# Editing a nanobody against a bacterial phosphoesterase

A phenylalanine on one of the target's helices gave this site its character, presenting an aromatic ring close to a glutamate and an arginine. The target was a phosphoesterase from Eubacteriales Family XIII. Incertae Sedis, and the binder was a 120-residue nanobody. Structures and binding changes were computed rather than measured, and reflect how a prediction model rated each variant's interface.

Target sequence: MQILVLADTHGKLDEARRVILEHPDASYIIHLGNTFEDAFDLERQTSRAIIPVMGNNDGFGQIYGVPKDRVLTTSAGKIFLTHGHRYGVKSGWENLAYEARQKGCVAAFFGHTHQAVLGECDGITIFNPGSISYPRDGSNGSYGIVEIEDNKMNCYTVELGFE

Starting nanobody: QVQLVESGGGMVQPGGSLRLSCAASGFTFRVRFESWVRRAPGKGPEWVSVIDSYLGDKSYADSVEGRFTISRDNAKNTLYLQMNSLKPEDTALYYCARIVDDPPGIELYWGQGTQVTVSS

In silico complex, binder last:
């Protein structure tokens, strides 16, 4: 099973669209926010379903009910999906890991920082795919791949230009 | 012509239960999210619960989690909200809403609402 993980497109969709079309076998496509409207635009452009969450730049609007946080169940365990801005992810991962643990998750996926991260906090895998459109980590932009085989989860980042 | 019609509201004592229904008709485009929103007297709208038509997962506002259950009957094209352990602060006009992917954009449809009153 393959999962494609995107975040922080901020209205620039060209690379995200290309990456989605290049992964036709992905079972899930996740957009970790900023913005959920970008996720729907990408659904229309690619004819692929996308799992959005609300980000901090998703203001008041006519759209109620896009979740702030979600839990995705997989054979390797539950994954907590969030933009991350409500858990202080710019200052550390303790609050994020705590919330993921309270919901029975083994991993927490987040965005917000525009910096790719793969780490562990309090037994929780911590994964940020970076921003595909507006990186702040010195990369050319990035996205995440999650591979699940034999109930084991492998998360990694792909930088644009090194695919 | 798209239409959402809520029903099942009424007056109930604290601790009681109600089941709201939202019958939908006229929708031919992709429904992405279905939700319940409430408006208490003198307040703006408050999101209550949502179900994702794609993933099937459900989310609840903290104030109702553990007491309210959202569900859907696809054959009847009807959304439900089971409300248990009702409190006076749950008194509100309850609307169902749909977020629909209807090109060129996303459309939000609302019903007329059904009144829930919880009082001693």
């Amino acid at each position: 099973m393959q999962i494609l993980v995107l975040a922080d497109t901020h209205g620039k969709l060209d690379e995200a669209r290309r990456v989605i079309l290049e992964h036709p076998d992905a079972s899930y496509i996740i957009h970790l926010g900023n913005t959920f409207e970008d996720a729907f635009d990408l659904e229309r452009q690619t004819s692929r379903a996308i799992i959005p969450v609300m980000g901090n730049n998703d203001g008041f609007g006519q759209i109620y009910g896009v979740p702030k946080d979600r839990v995705l169940t997989t054979s390797a365990g539950k994954i907590f999906l969030t933009h991350g801005h409500r858990y202080g992810v710019k200052s550390g991962w303790e609050n994020l890991a705590y919330e993921a643990r309270q919901k029975g998750c083994v991993a927490a996926f987040f965005g917000h920082t525009h910096q790719a991260v793969l780490g562990e906090c309090d037994g929780i895998t911590i994964f940020n795919p970076g921003s595909i459109s507006y990186p702040r980590d010195g990369s050319n932009g990035s996205y995440g791949i999650v591979e699940i085989e034999d109930n084991k989860m492998n998360c990694y980042t792909v930088e644009l230009g090194f695919e | 012509q798209v239409q959402l019609v809520e029903s099942g509201g009424g007056m109930v004592q604290p601790g009681g239960s109600l089941r709201l229904s939202c019958a939908a008709s006229g929708f031919t485009f992709r429904v992405r999210f279905e939700s319940w929103v409430r408006r208490a007297p003198g307040k703006g709208p408050e999101w209550v619960s949502v179900i994702d038509s794609y993933l099937g997962d459900k989310s609840y506002a903290d104030s109702v989690e553990g007491r309210f259950t959202i569900s859907r009957d696809n054959a009847k094209n009807t959304l439900y909200l089971q409300m248990n352990s009702l409190k006076p602060e749950d008194t509100a006009l309850y609307y169902c809403a749909r977020i629909v992917d209807d090109p060129p954009g996303i459309e939000l449809y609302w019903g007329q609402g059904t009144q829930v009153t919880v009082s001693s």

Numbering runs sequentially along each chain, without an antibody scheme. A script chose each edit and applied it to the running best.

## Round 1: Gly105→Ser

After Gly105→Ser in CDR3, the nanobody was predicted to hold the target about as tightly as the starting design did. The glycine had only grazed target Arg44, and the serine found no lasting partner. A small hydroxyl group apparently had little to offer at this edge of the interface, and the glycine stayed.

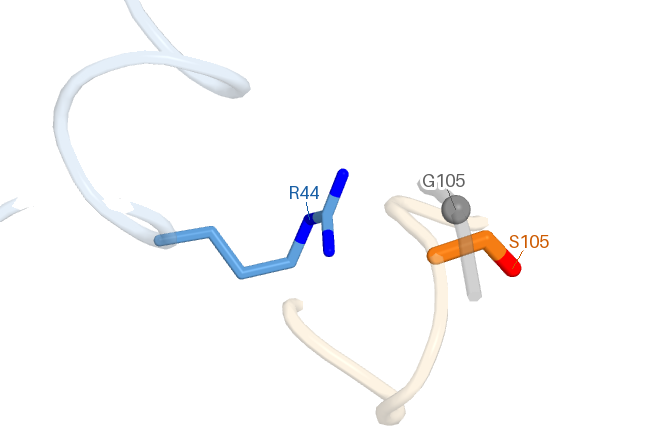
Gly105→Ser beside target Arg44, with the old residue in gray, the new side chain in orange and the target in blue. Here and below, any dashes link polar atoms that lie close in one sampled model; the text goes by what most predictions agree on, which may be fewer bonds.

## Round 2: Arg32→Asp

The Arg32→Asp variant, edited in CDR1, was modelled as a far weaker binder than the running best. The arginine had rested against target Phe40, formed a salt bridge with target Glu43 and hydrogen-bonded to the backbone of target Ile50, though it also lay near the target's positive Arg70.

The variant could not be placed reliably on the target. Aspartate was probably too short for the old contacts and would have faced Glu43 with a like charge. The edit was dropped.

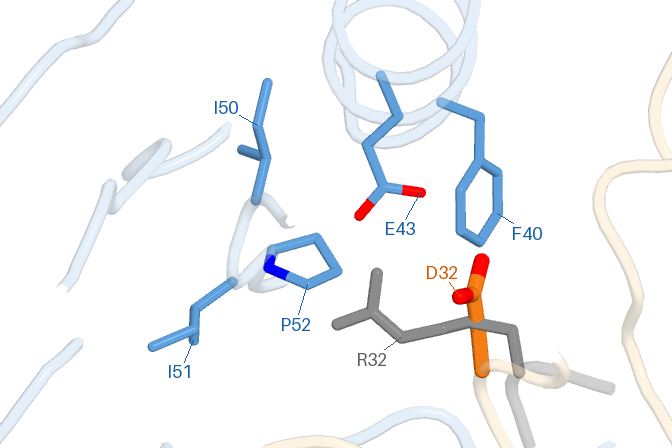
Arg32→Asp with target Phe40, Glu43 and Ile50.

## Round 3: Arg32→Met

With Arg32→Met, binding was expected to fall sharply relative to the running best, so the arginine remained. No trustworthy arrangement of the complex emerged. Methionine is long and flexible like arginine, but its side chain can neither form a salt bridge with target Glu43 nor donate a hydrogen bond to the target backbone. This suggested that length alone was not enough.

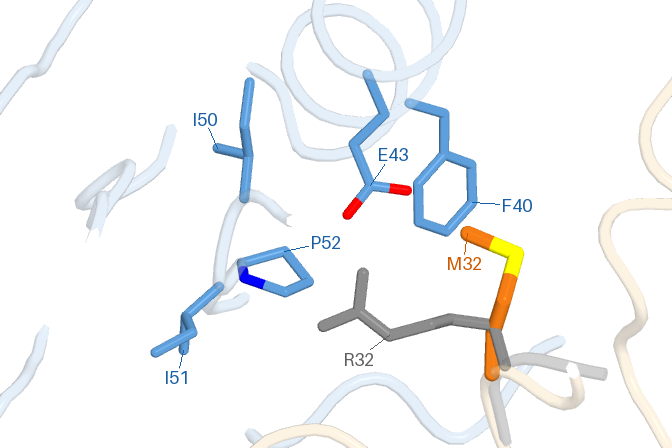
Arg32→Met near target Phe40, Glu43 and Ile50.

## Round 4: Ser35→Tyr

Ser35→Tyr, at the end of CDR1, weakened predicted binding and was not kept. The serine had made only glancing contact with target Tyr64. A bulky ring may have crowded that spot, but the variant's placement was uncertain, so its contacts could not confirm this.

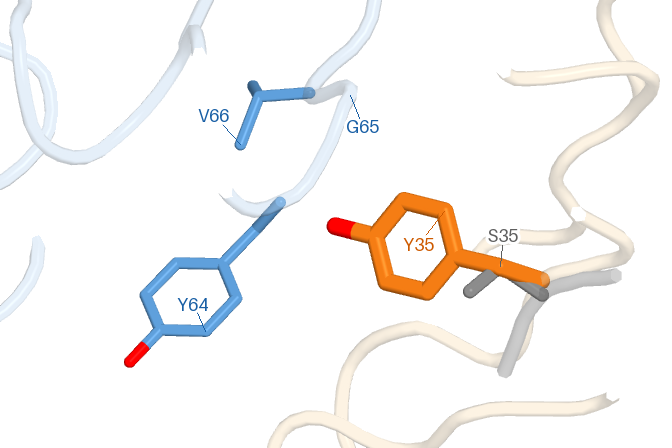
Ser35→Tyr with target Tyr64, Gly65 and Val66.

## Round 5: Leu55→Arg

After Leu55→Arg in CDR2, the modelled hold on the target was far looser than that of the running best. The leucine had nestled against Tyr28 and Ile51 on the target's strands, whereas the variant had no dependable binding geometry. The likely problem was a charge placed on a hydrophobic patch, with the positive target Arg70 nearby. The edit was discarded.

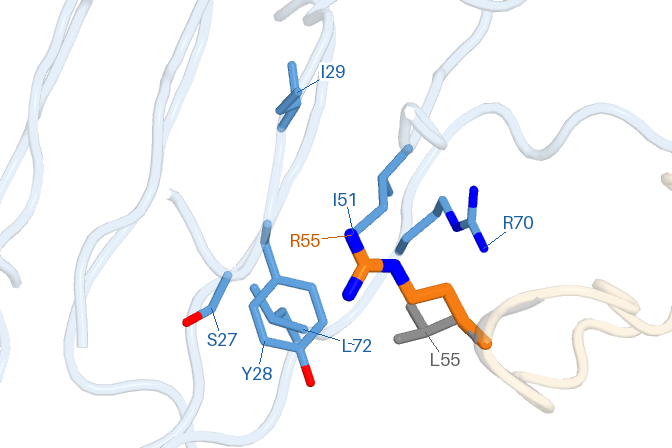
Leu55→Arg, laid onto the earlier design's pose, with target Tyr28, Ile51, Arg70 and Leu72.

## Round 6: Asp57→Lys

Built from the running best, the Asp57→Lys variant was predicted to be much the weaker binder. This CDR2 aspartate had formed a salt bridge with target Arg70, and lysine presumably turned that attraction into repulsion. The model could not settle where the variant sat, and the aspartate was retained.

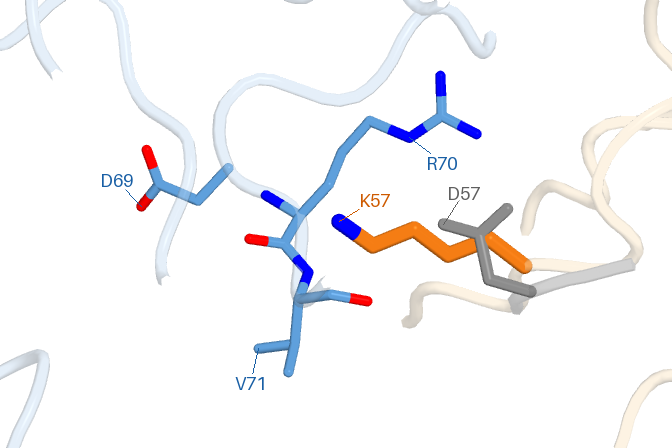
Asp57→Lys, overlaid on the earlier design's pose, with target Asp69, Arg70 and Val71.

## Round 7: Arg32→Phe

With Arg32→Phe, binding was expected to decrease relative to the running best, though less severely than with aspartate or methionine. An aromatic ring might have recovered some packing against target Phe40, but it could not replace the arginine's polar links to target Glu43 and Ile50. That reading was tentative because the modelled complex was unreliable. The running best was unchanged.

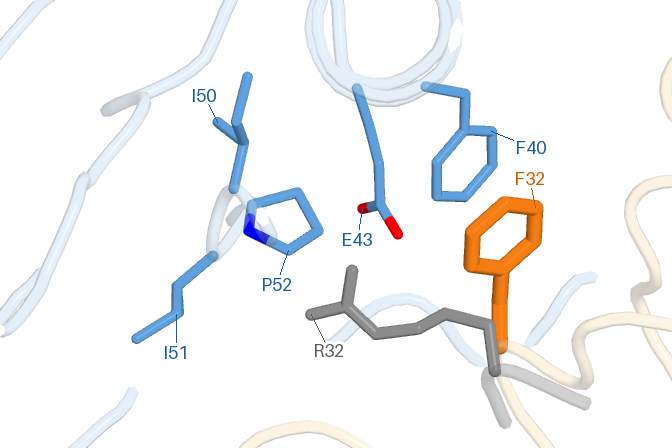
Arg32→Phe alongside target Phe40, Glu43 and Ile50.

## Round 8: Asp52→Tyr

Asp52→Tyr in CDR2 greatly weakened computed binding and was set aside. Like binder Asp57, this aspartate had formed a salt bridge with target Arg70, and it had also pressed against that side chain. Tyrosine removed the charge and added bulk, and without a credible placement for the variant, the two effects could not be separated.

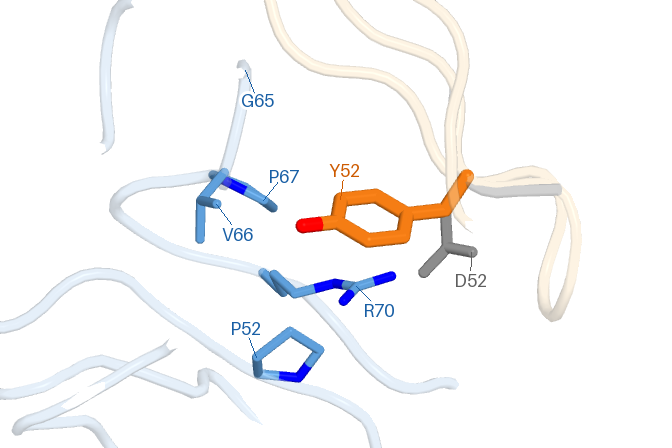
Asp52→Tyr with target Pro52, Pro67 and Arg70.

## Round 9: Ile106→Pro

After Ile106→Pro in CDR3, the predicted grip was about the same as that of the running best. The isoleucine had leaned on target Phe40, and the proline kept that contact while also reaching target Glu37. Either nonpolar side chain seemed able to cover the ring. With no clear gain, the isoleucine stayed.

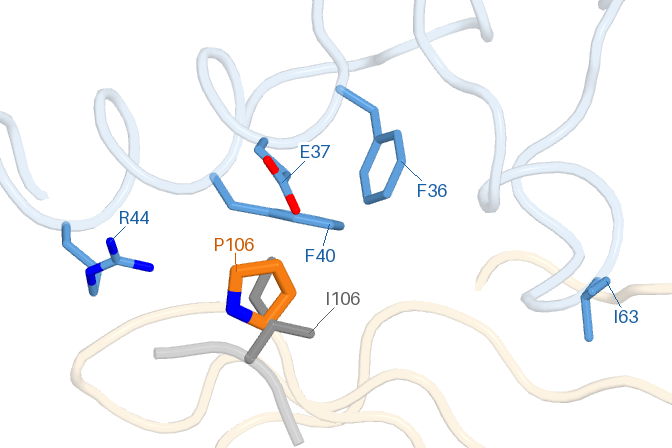
Ile106→Pro near target Phe36, Glu37 and Phe40.

## Round 10: Arg30→His

The Arg30→His variant was computed to bind neither more strongly nor more weakly than the running best, and it was not carried forward. Neither side chain at this CDR1 position touched the target consistently, which probably explained why this arginine was so much easier to replace than binder Arg32.

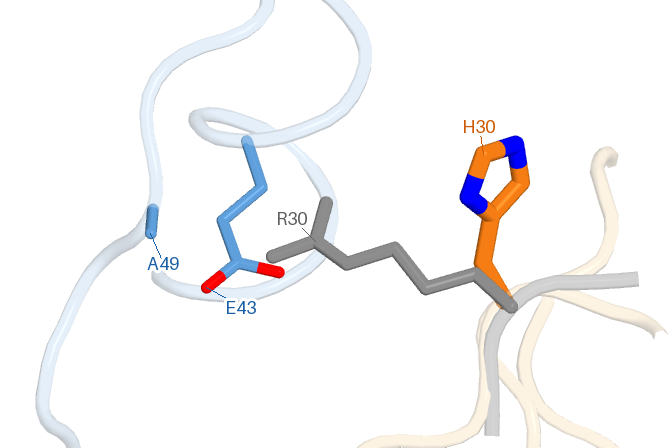
Arg30→His with target Glu43 and Ala49.

## Round 11: Leu55→Ile

With Leu55→Ile, binding was expected to increase, and the variant became the running best. Isoleucine preserved the contacts with target Tyr28 and Ile51 and added target Leu72. Next door, binder Tyr54 also came to rest on Tyr28.

Isoleucine is hydrophobic like leucine but branches closer to the backbone. Taken with the arginine result, this suggested that the patch favored a nonpolar side chain and was sensitive to its shape.

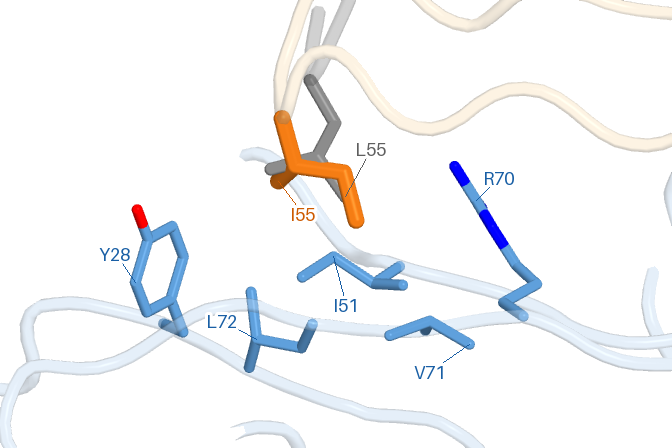
Leu55→Ile among target Tyr28, Ile51, Arg70 and Leu72.

## Round 12: Asp101→Asn

Asp101→Asn in CDR3 strengthened predicted binding and joined Ile55 in the running best. The aspartate had formed a salt bridge with target Arg44, but at the price of sitting near the negative target Glu43. Asparagine hydrogen-bonded to both and to the backbone of target Phe40, while packing against Phe40 and Arg44.

A neutral amide can both donate and accept hydrogen bonds, which probably suited these mixed charges better than a carboxylate did. Contacts shifted elsewhere too. Binder Arg32, Pro45 and Ser59 gained packing against target Glu43, Ile63 and Pro67, respectively. Binder Phe33 lost target Val66 and Arg70, and binder Ile55 lost target Leu72.

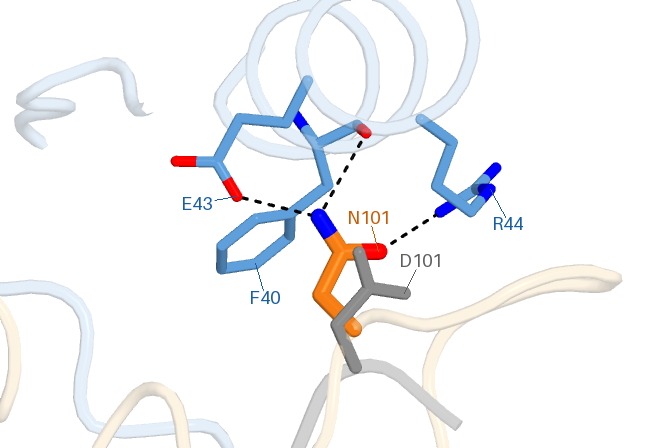
Asp101→Asn with target Phe40, Glu43 and Arg44.

## Round 13: Arg32→Leu

After Arg32→Leu, the nanobody was predicted to hold on far more loosely than the running best, and the edit was rejected. Leucine still touched target Phe40, but the salt bridge to target Glu43 and the hydrogen bond to the target's Ile50 backbone were gone.

Binder Arg30 picked up a salt bridge to Glu43, while binder Pro45 and Ser59 lost their new contacts amid other shifts in packing. The substitute bridge evidently did not compensate. All the replacements at position 32 fit the idea that arginine's combination of reach, charge and hydrogen bonding mattered.

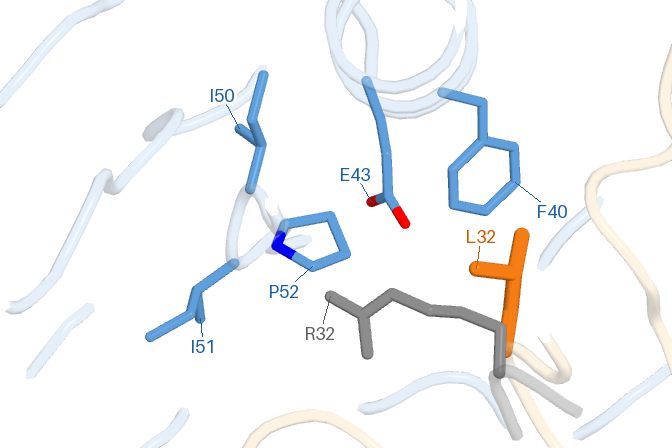
Arg32→Leu beside target Phe40, Glu43 and Ile50.

## Round 14: Asp57→Thr

The Asp57→Thr variant was modelled as a weaker binder than the running best, so the aspartate stayed. The salt bridge to target Arg70 became a hydrogen bond, and binder Tyr54 gained a contact with target Glu43. The loss was milder than with lysine in the earlier background, consistent with Arg70 favoring a negative partner over a neutral one, and a neutral one over a positive one.

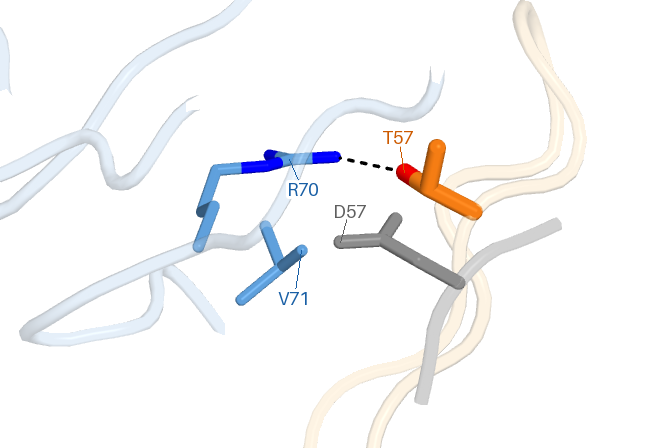
Asp57→Thr with target Arg70 and Val71.

## Round 15: Ile99→Leu

With Ile99→Leu in CDR3, binding was expected to rise relative to the running best, and the edit was kept. The isoleucine had lain against target Tyr64, while leucine reached both Tyr64 and target Phe40. Binder Phe33 also regained target Val66, and binder Ser59 lost target Pro67. Branching farther from the backbone plausibly let leucine span the aromatic rings. This was the reverse of the swap at position 55, suggesting that local shape decided which isomer fit.

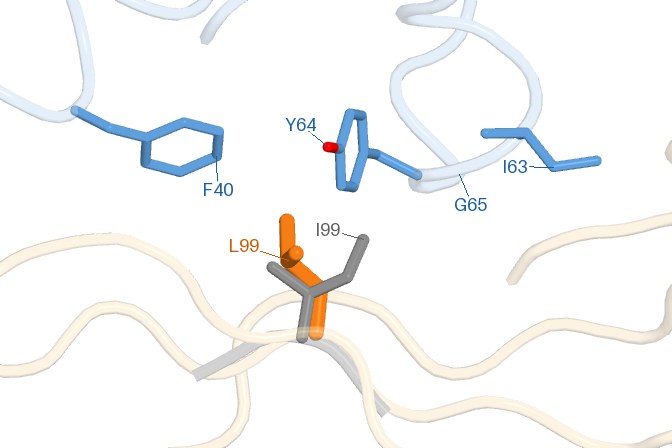
Ile99→Leu with target Phe40, Ile63 and Tyr64.

## The design with Leu55→Ile, Asp101→Asn and Ile99→Leu

The best design overall carried these three conservative edits. It was predicted to bind far better than the starting nanobody, and its interface was modelled with confidence.

Final sequence: QVQLVESGGGMVQPGGSLRLSCAASGFTFRVRFESWVRRAPGKGPEWVSVIDSYIGDKSYADSVEGRFTISRDNAKNTLYLQMNSLKPEDTALYYCARLVNDPPGIELYWGQGTQVTVSS

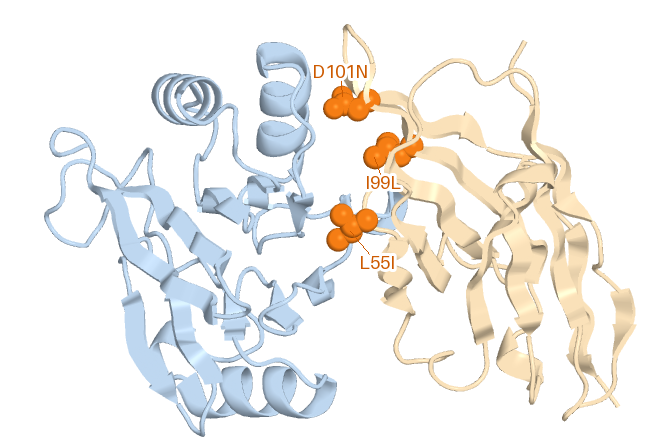
The whole final complex, with the target in pale blue, the binder in pale orange and the side chains that differ from the start as orange spheres.

## What this target wanted from a binder

Along the target helix bearing Phe40, Glu43 and Arg44, the predictions favored arginine at binder position 32 and a neutral amide at 101. Opposite target Arg70, they favored aspartates at binder positions 52 and 57.

For hydrophobic packing, they favored isoleucine at binder position 55, against target Tyr28 and Ile51, and leucine at 99, against target Phe40 and Tyr64. Binder Phe33, Tyr54 and Leu108, along with framework residues Val37, Pro45 and Trp47, also lined the final interface, although no edit tested them. Binder positions 30, 105 and 106 each tolerated the one replacement tried.

The predictions argued against replacing binder Arg32, giving up the negative charge at 52 or 57, putting a positive charge at 55, or introducing a bulky ring at 35.